Biochemist: Which surface of the target, a MoaD/ThiS family protein, does this minibinder cover?

Target sequence: MSNVSVKVLLFATFRKKYGSKELTIECDGTLKGLIESASRILGGEFYSDVYNSERGMVRDDLIFTVNGRNIKDLKGDIELKDGDVVAIFPPLAGGINSSKLIEV

Starting binder: DEDEEIEFPVEGENFKIIEYVYEGEILDVVIRPIGDNIVEADAYDEESGIAVRLTFKIKELDEETIRKILRKILEEIKKLQ

Backbone model:
Amino acid sequence: MSNVSVKVLLFATFRKKYGSKELTIECDGTLKGLIESASRILGGEFYSDVYNSERGMVRDDLIFTVNGRNIKDLKGDIELKDGDVVAIFPPLAGGINSSKLIEV
Amino acid sequence: DEDEEIEFPVEGENFKIIEYVYEGEILDVVIRPIGDNIVEADAYDEESGIAVRLTFKIKELDEETIRKILRKILEEIKKLQ
Repeated sequence: MSNVSVKVLLFATFRKKYGSKELTIECDGTLKGLIESASRILGGEFYSDVYNSERGMVRDDLIFTVNGRNIKDLKGDIELKDGDVVAIFPPLAGGINSSKLIEV
Repeated sequence: DEDEEIEFPVEGENFKIIEYVYEGEILDVVIRPIGDNIVEADAYDEESGIAVRLTFKIKELDEETIRKILRKILEEIKKLQ
């Protein structure tokens, strides 16, 4: 068994909900495997928060990056390696939107 | 300078994730360009649980501008408390 060790960073409501800003996760090097392994530590709600099982892919309404690259911008199969850093920023749906344009 | 910390855990081509700490307040922010010198910021204030989406007109997204954006976000969130 050839697992990789990946650091996972959680932001905003995920940090609050799961009580951790970062985790080190051993996984098989796939995105699904990473999320499954993290879910065993964080609880089953994490899986549905991050992964769309019907489409077989990471949810497209959140920001999911590998080493600073959004997975939406990566081509081909994504393979995680030892020391990779994954960052997950959830959708902030239901937040307060301002229509005013603030000049700075 | 005065209990201000700005960290950039992720800097992507079309977005930045920022952790901002100012006088004990913690914001998690995503800033992304949406066109014509306009950036959109999604922010979450950990203490209050308030989330906002704000839109800013900028000349350039430099460090000084990012500081102004972050301070303004915190100011707007405090108005909602």

Structural biologist: The binder's sheet covers target F11, I63, T65 and F89, reaches the helical R15, and pairs with the target's tail from I96 to V104. All structures and outcomes here are computed, not measured.

Biochemist: Is the binder predicted to be worse after F15G?

Structural biologist: Yes, it binds worse in the model. The ring in the binder's third strand rests against target I63 and T65, whereas glycine only grazes target G68, probably leaving that patch uncovered.

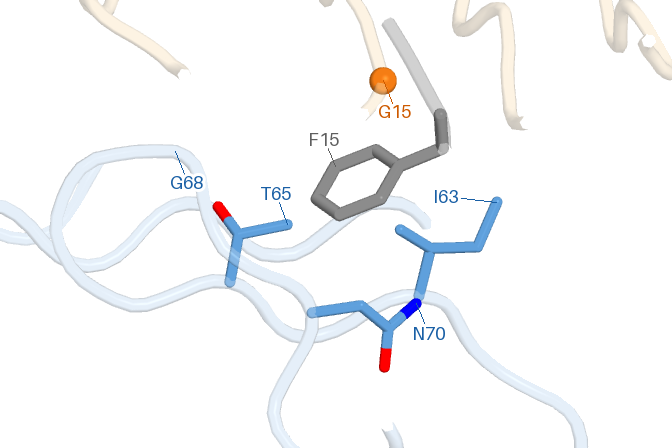
F15G near target I63, T65, G68 and N70, with the old side chain gray, the new orange and the target blue. Here and below, any dashes link polar atoms that lie close in one sampled model; the discussion ignores those that don't recur across predictions.

Biochemist: How does V30L rate?

Structural biologist: Beneficial, by prediction, so it becomes the incumbent, our best design so far. Both side chains reach from the fourth strand to target I63 and F89; the longer leucine plausibly fills this hydrophobic patch better.

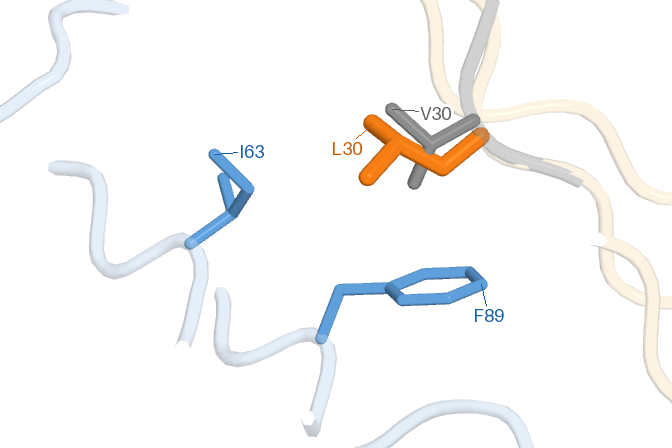
V30L beside target I63 and F89.

Biochemist: Is binding diminished in the E19A+D28S+L30Y variant?

Structural biologist: Yes, modelled binding is diminished. Tyrosine keeps leucine's partners, but binder E19 loses its salt bridges to target R15 and K21, and D28 its bridge to R15. Lost charge pairing may matter, though no substitution is isolated.

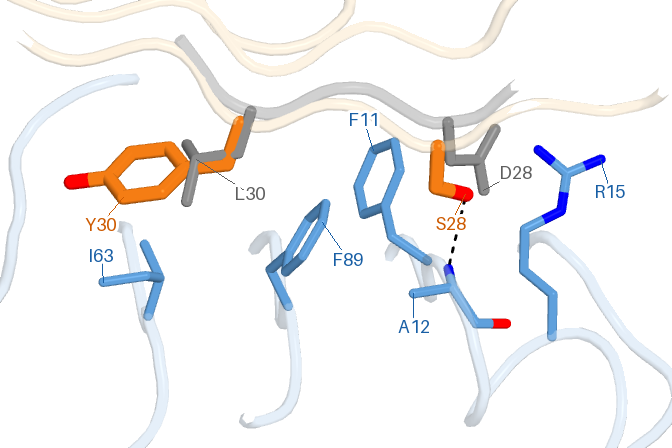
D28S+L30Y with target F11, A12, R15, I63 and F89.

Biochemist: Does Y44I+D45N+K57R make a worse binder than the incumbent?

Structural biologist: Yes, it is predicted to. Arginine gains a salt bridge to target E103, and position 45 makes no steady contact either way. Isoleucine trades target T13 and K16 for L92, which could be the cost.

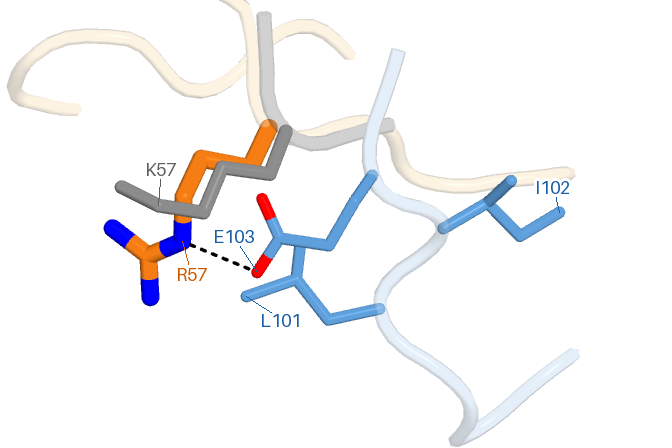
K57R beside target L101, I102 and E103.

Biochemist: How would you rate Y44A?

Structural biologist: Harmful, the prediction says. From the fifth strand, tyrosine spans target A12, T13 and K16, while alanine reaches only A12. The ring's breadth seems useful.

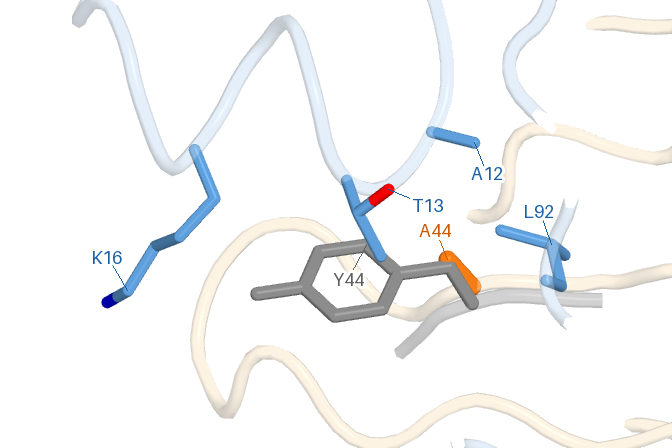
Y44A with target A12, T13, K16 and L92.

Biochemist: Does G12Y+V29A+Y44R diminish binding?

Structural biologist: Yes, sharply, in the model. The new tyrosine meets target N67, G68 and V85, but alanine loses a faint touch on target F89 and arginine retains only target T13. Binder D28 also loses its hydrogen bond to target A12. Blame cannot be apportioned.

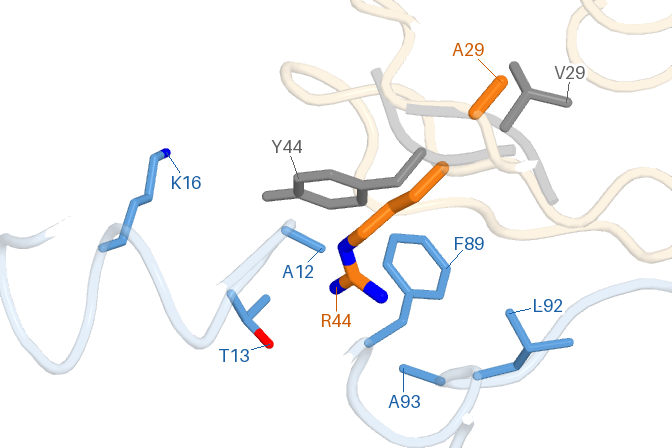
Y44R+V29A near target A12, T13, K16, F89 and L92.

Biochemist: Is the binder worse after E11G+I26V+R53Y?

Structural biologist: Yes, predicted binding is far worse. Positions 11 and 26 hardly meet the target to begin with, and tyrosine preserves arginine's backbone hydrogen bonds to target I96 and S98. The contacts don't explain the drop.

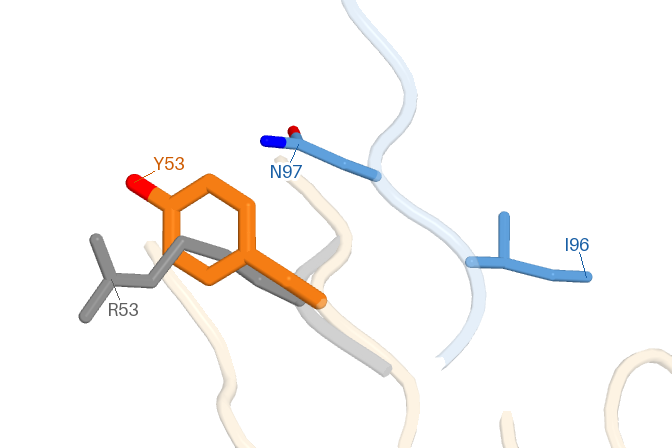
R53Y beside target I96 and N97.

Biochemist: What is the rating for L54D?

Structural biologist: Neutral, most likely, in the model. Either residue, in the sixth strand, touches target I102, so that contact apparently doesn't require a hydrophobic side chain. The incumbent stays.

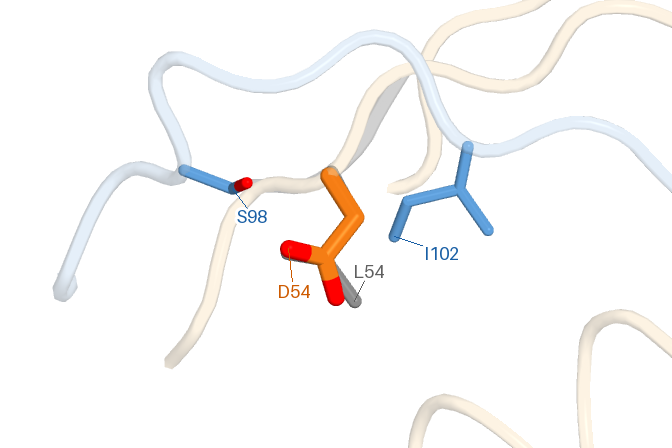
L54D near target S98 and I102.

Biochemist: Is binding diminished with L30R?

Structural biologist: Yes, a large loss is predicted. Arginine still lies against target I63 and F89, but presumably pays for putting a charge on a hydrophobic patch.

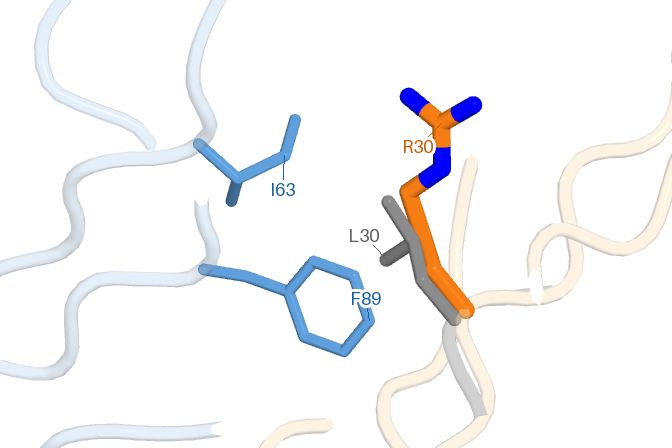
L30R against target I63 and F89.

Biochemist: Is E11F+Y44S+F56M a worse binder?

Structural biologist: Yes, far worse by prediction, with no reliable docking arrangement. It replaces the rings covering target A12, T13 and K16 and the tail's I102 and V104, but the new contacts cannot be read.

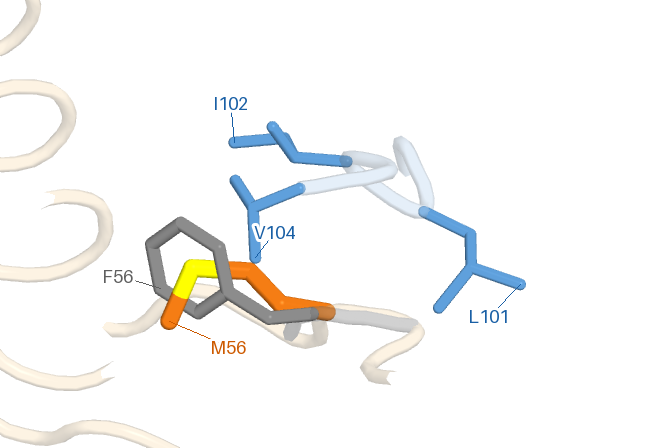
F56M, laid onto the earlier design's pose, near target L101, I102 and V104.

Biochemist: How does D28Y rate?

Structural biologist: Very harmful, as computed. In the fourth strand, aspartate hydrogen-bonds to the backbone of target A12 and pairs with target R15. Tyrosine touches target F89 but makes neither polar link, and the binder shifts. Aspartate looks like an anchor.

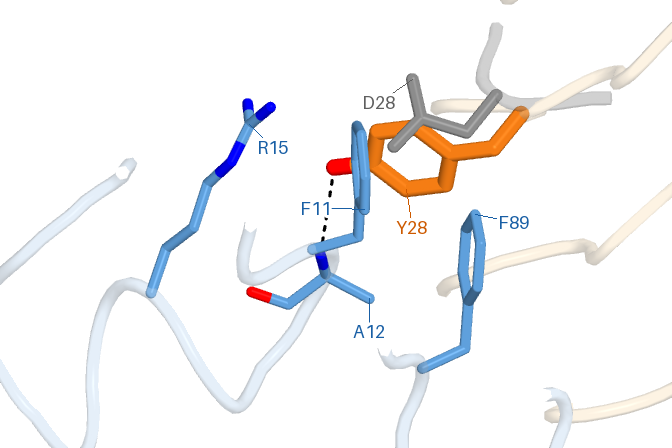
D28Y with target F11, A12, R15 and F89.

Biochemist: Does E46L diminish binding?

Structural biologist: No; predicted binding is enhanced, and this becomes the incumbent. The loop glutamate's salt bridge to target R15 gives way to leucine lying against R15 and K16, with a backbone hydrogen bond to K16. Their long aliphatic stems may offer more than an exposed charge pair does.

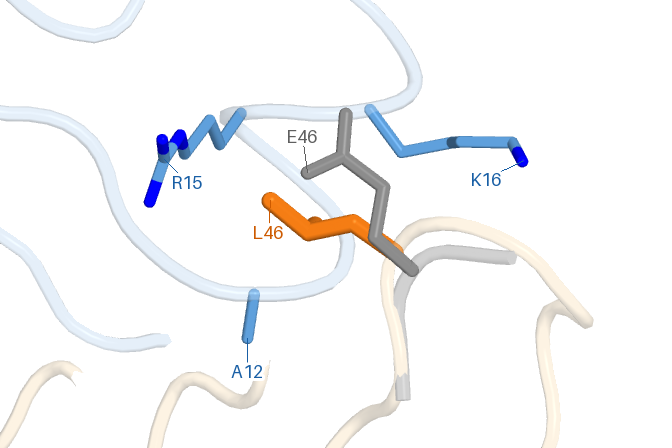
E46L beside target A12, R15 and K16.

Biochemist: Is the binder worse after K59Y?

Structural biologist: No, it is expected to bind about the same. Either loop residue just brushes target V104, so the incumbent stays.

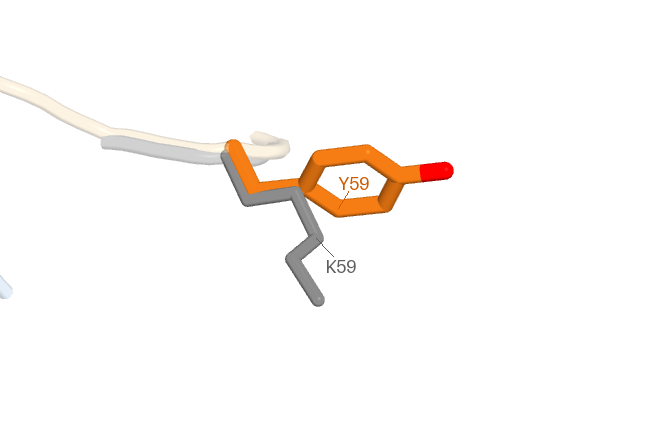
K59Y, with no target residue close enough to draw.

Biochemist: How would you rate F15M+Y44H+L46I?

Structural biologist: Very harmful, by prediction. Methionine keeps target I63 and T65, but histidine loses target K16 and L92, and isoleucine stops packing against K16. Uncovering that lysine may contribute, though the substitutions aren't separated.

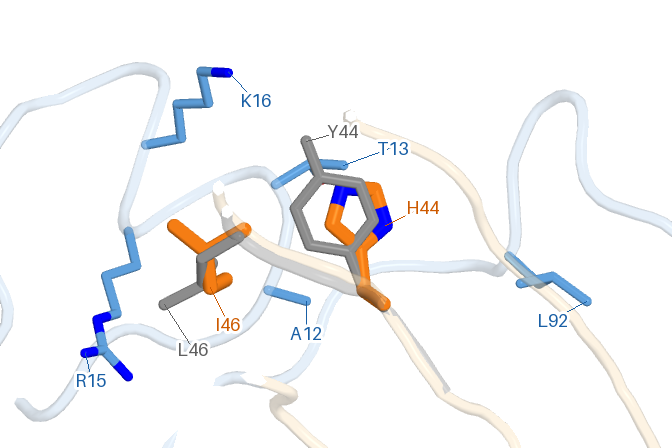
Y44H+L46I with target A12, T13, R15, K16 and L92.

Biochemist: Is binding diminished in the T55P variant?

Structural biologist: No, modelled binding is essentially unchanged. Proline often disrupts strands, yet here it keeps the contact with target L101 and backbone bonding to I102. Added contacts with target S98 and S99 bring no evident gain, and it isn't kept.

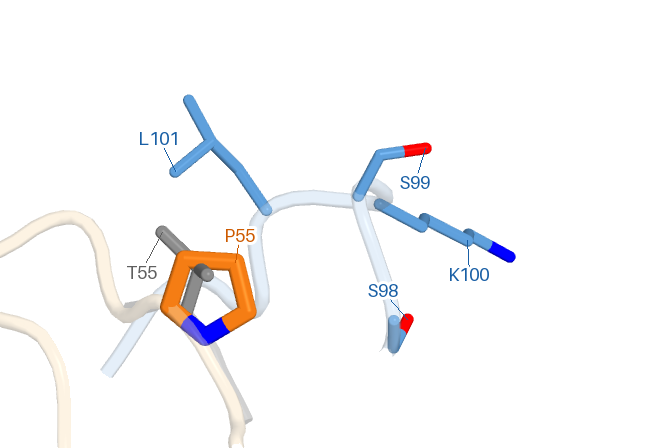
T55P alongside target S98, S99, K100 and L101.

Biochemist: Does K57R alone make a worse binder?

Structural biologist: No, about the same is predicted, so lysine stays. Backbone bonds to target I102 and V104 persist, and the new salt bridge to target E103 seems to add little. That also makes arginine a less likely culprit in Y44I+D45N+K57R.

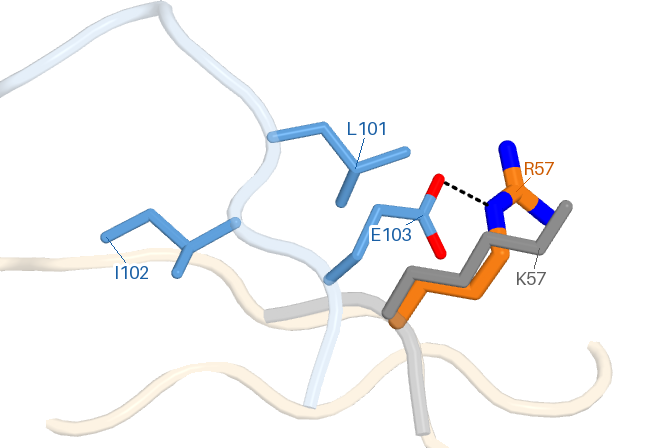
K57R next to target L101, I102 and E103.

Biochemist: What is the rating for K68I?

Structural biologist: Neutral, as computed, and it isn't retained. Both residues reach target V104 from the binder's helix. Elsewhere, binder E76 gains a salt bridge to target K100 while binder R53 loses its bond to target I96, perhaps offsetting changes.

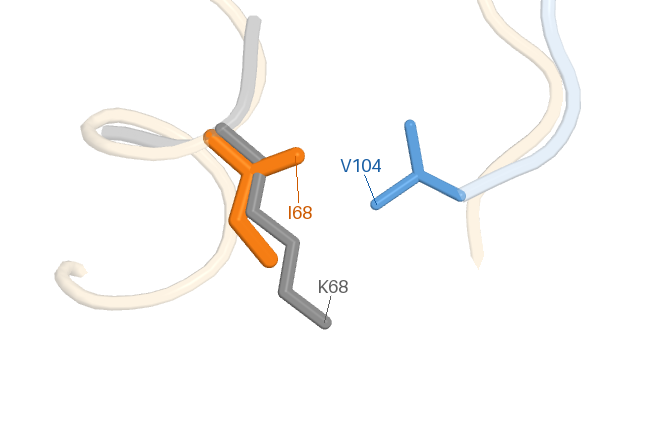
K68I beside target V104.

Biochemist: Does Y44F diminish binding?

Structural biologist: No, it is undiminished in the model, though the incumbent stands. Phenylalanine loses target L92 but still covers A12, T13 and K16. Set beside Y44A, this suggests the ring matters more than the hydroxyl.

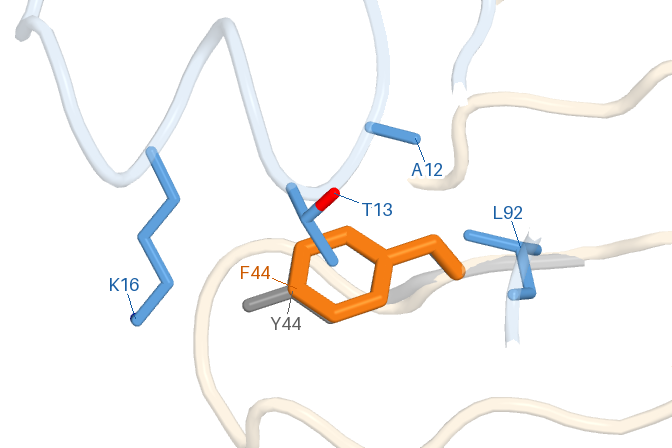
Y44F with target A12, T13, K16 and L92.

Biochemist: Is the binder worse after E13P+F15L+E47N?

Structural biologist: No, it is predicted to bind better and becomes the incumbent. Proline meets target R69 where the loop glutamate had no steady contact, and neighbouring binder N14 gains a hydrogen bond to target D73. Leucine keeps target T65 but releases I63, and position 47 still only skims target K16. A better-seated loop is plausible, but no single substitution can be credited.

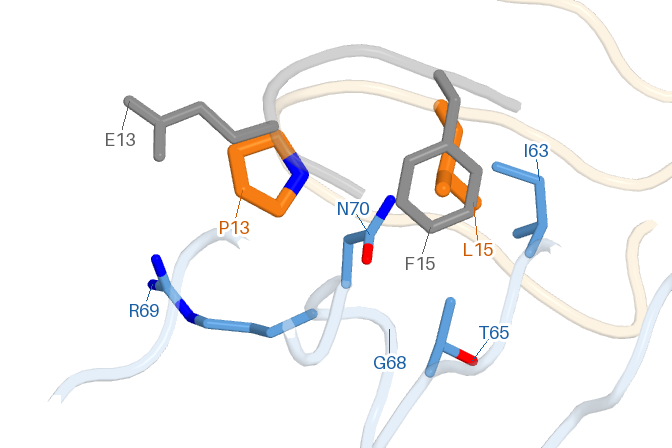
F15L+E13P near target I63, T65, G68, R69 and N70.

Biochemist: Which design is best overall?

Structural biologist: The one carrying E13P+F15L+V30L+E46L+E47N, with a confidently modelled interface and far better predicted binding than the start.

Final binder: DEDEEIEFPVEGPNLKIIEYVYEGEILDVLIRPIGDNIVEADAYDLNSGIAVRLTFKIKELDEETIRKILRKILEEIKKLQ

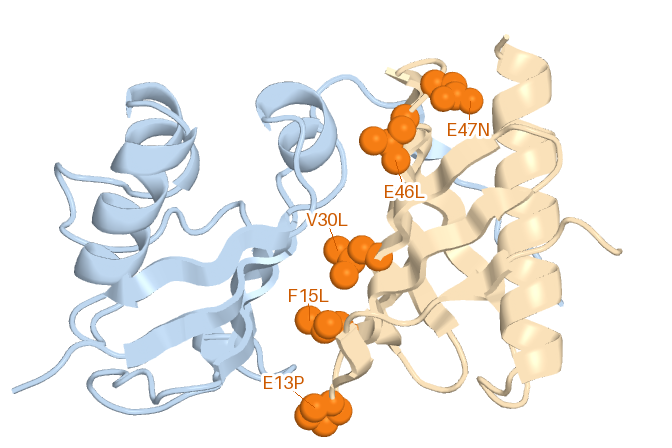
The final complex, target pale blue and binder pale orange, with side chains that differ from the start as orange spheres.

Biochemist: So what does this target want from a binder?

Structural biologist: The predictions favor leucine at binder position 30 against target I63 and F89, aspartate at 28 for target A12 and R15, tyrosine or phenylalanine at 44, and leucine at 46 along target R15 and K16. They favor a hydrophobic side chain at 15 over target T65, with leucine succeeding alongside P13 and N47.

The binder's sixth strand pairs with the target's tail through its backbone, and tolerates the single substitutions at 54, 55 and 57 without gaining from them. The predictions argue against arginine at 30, tyrosine at 28, and stripping the side chains at 15 or 44.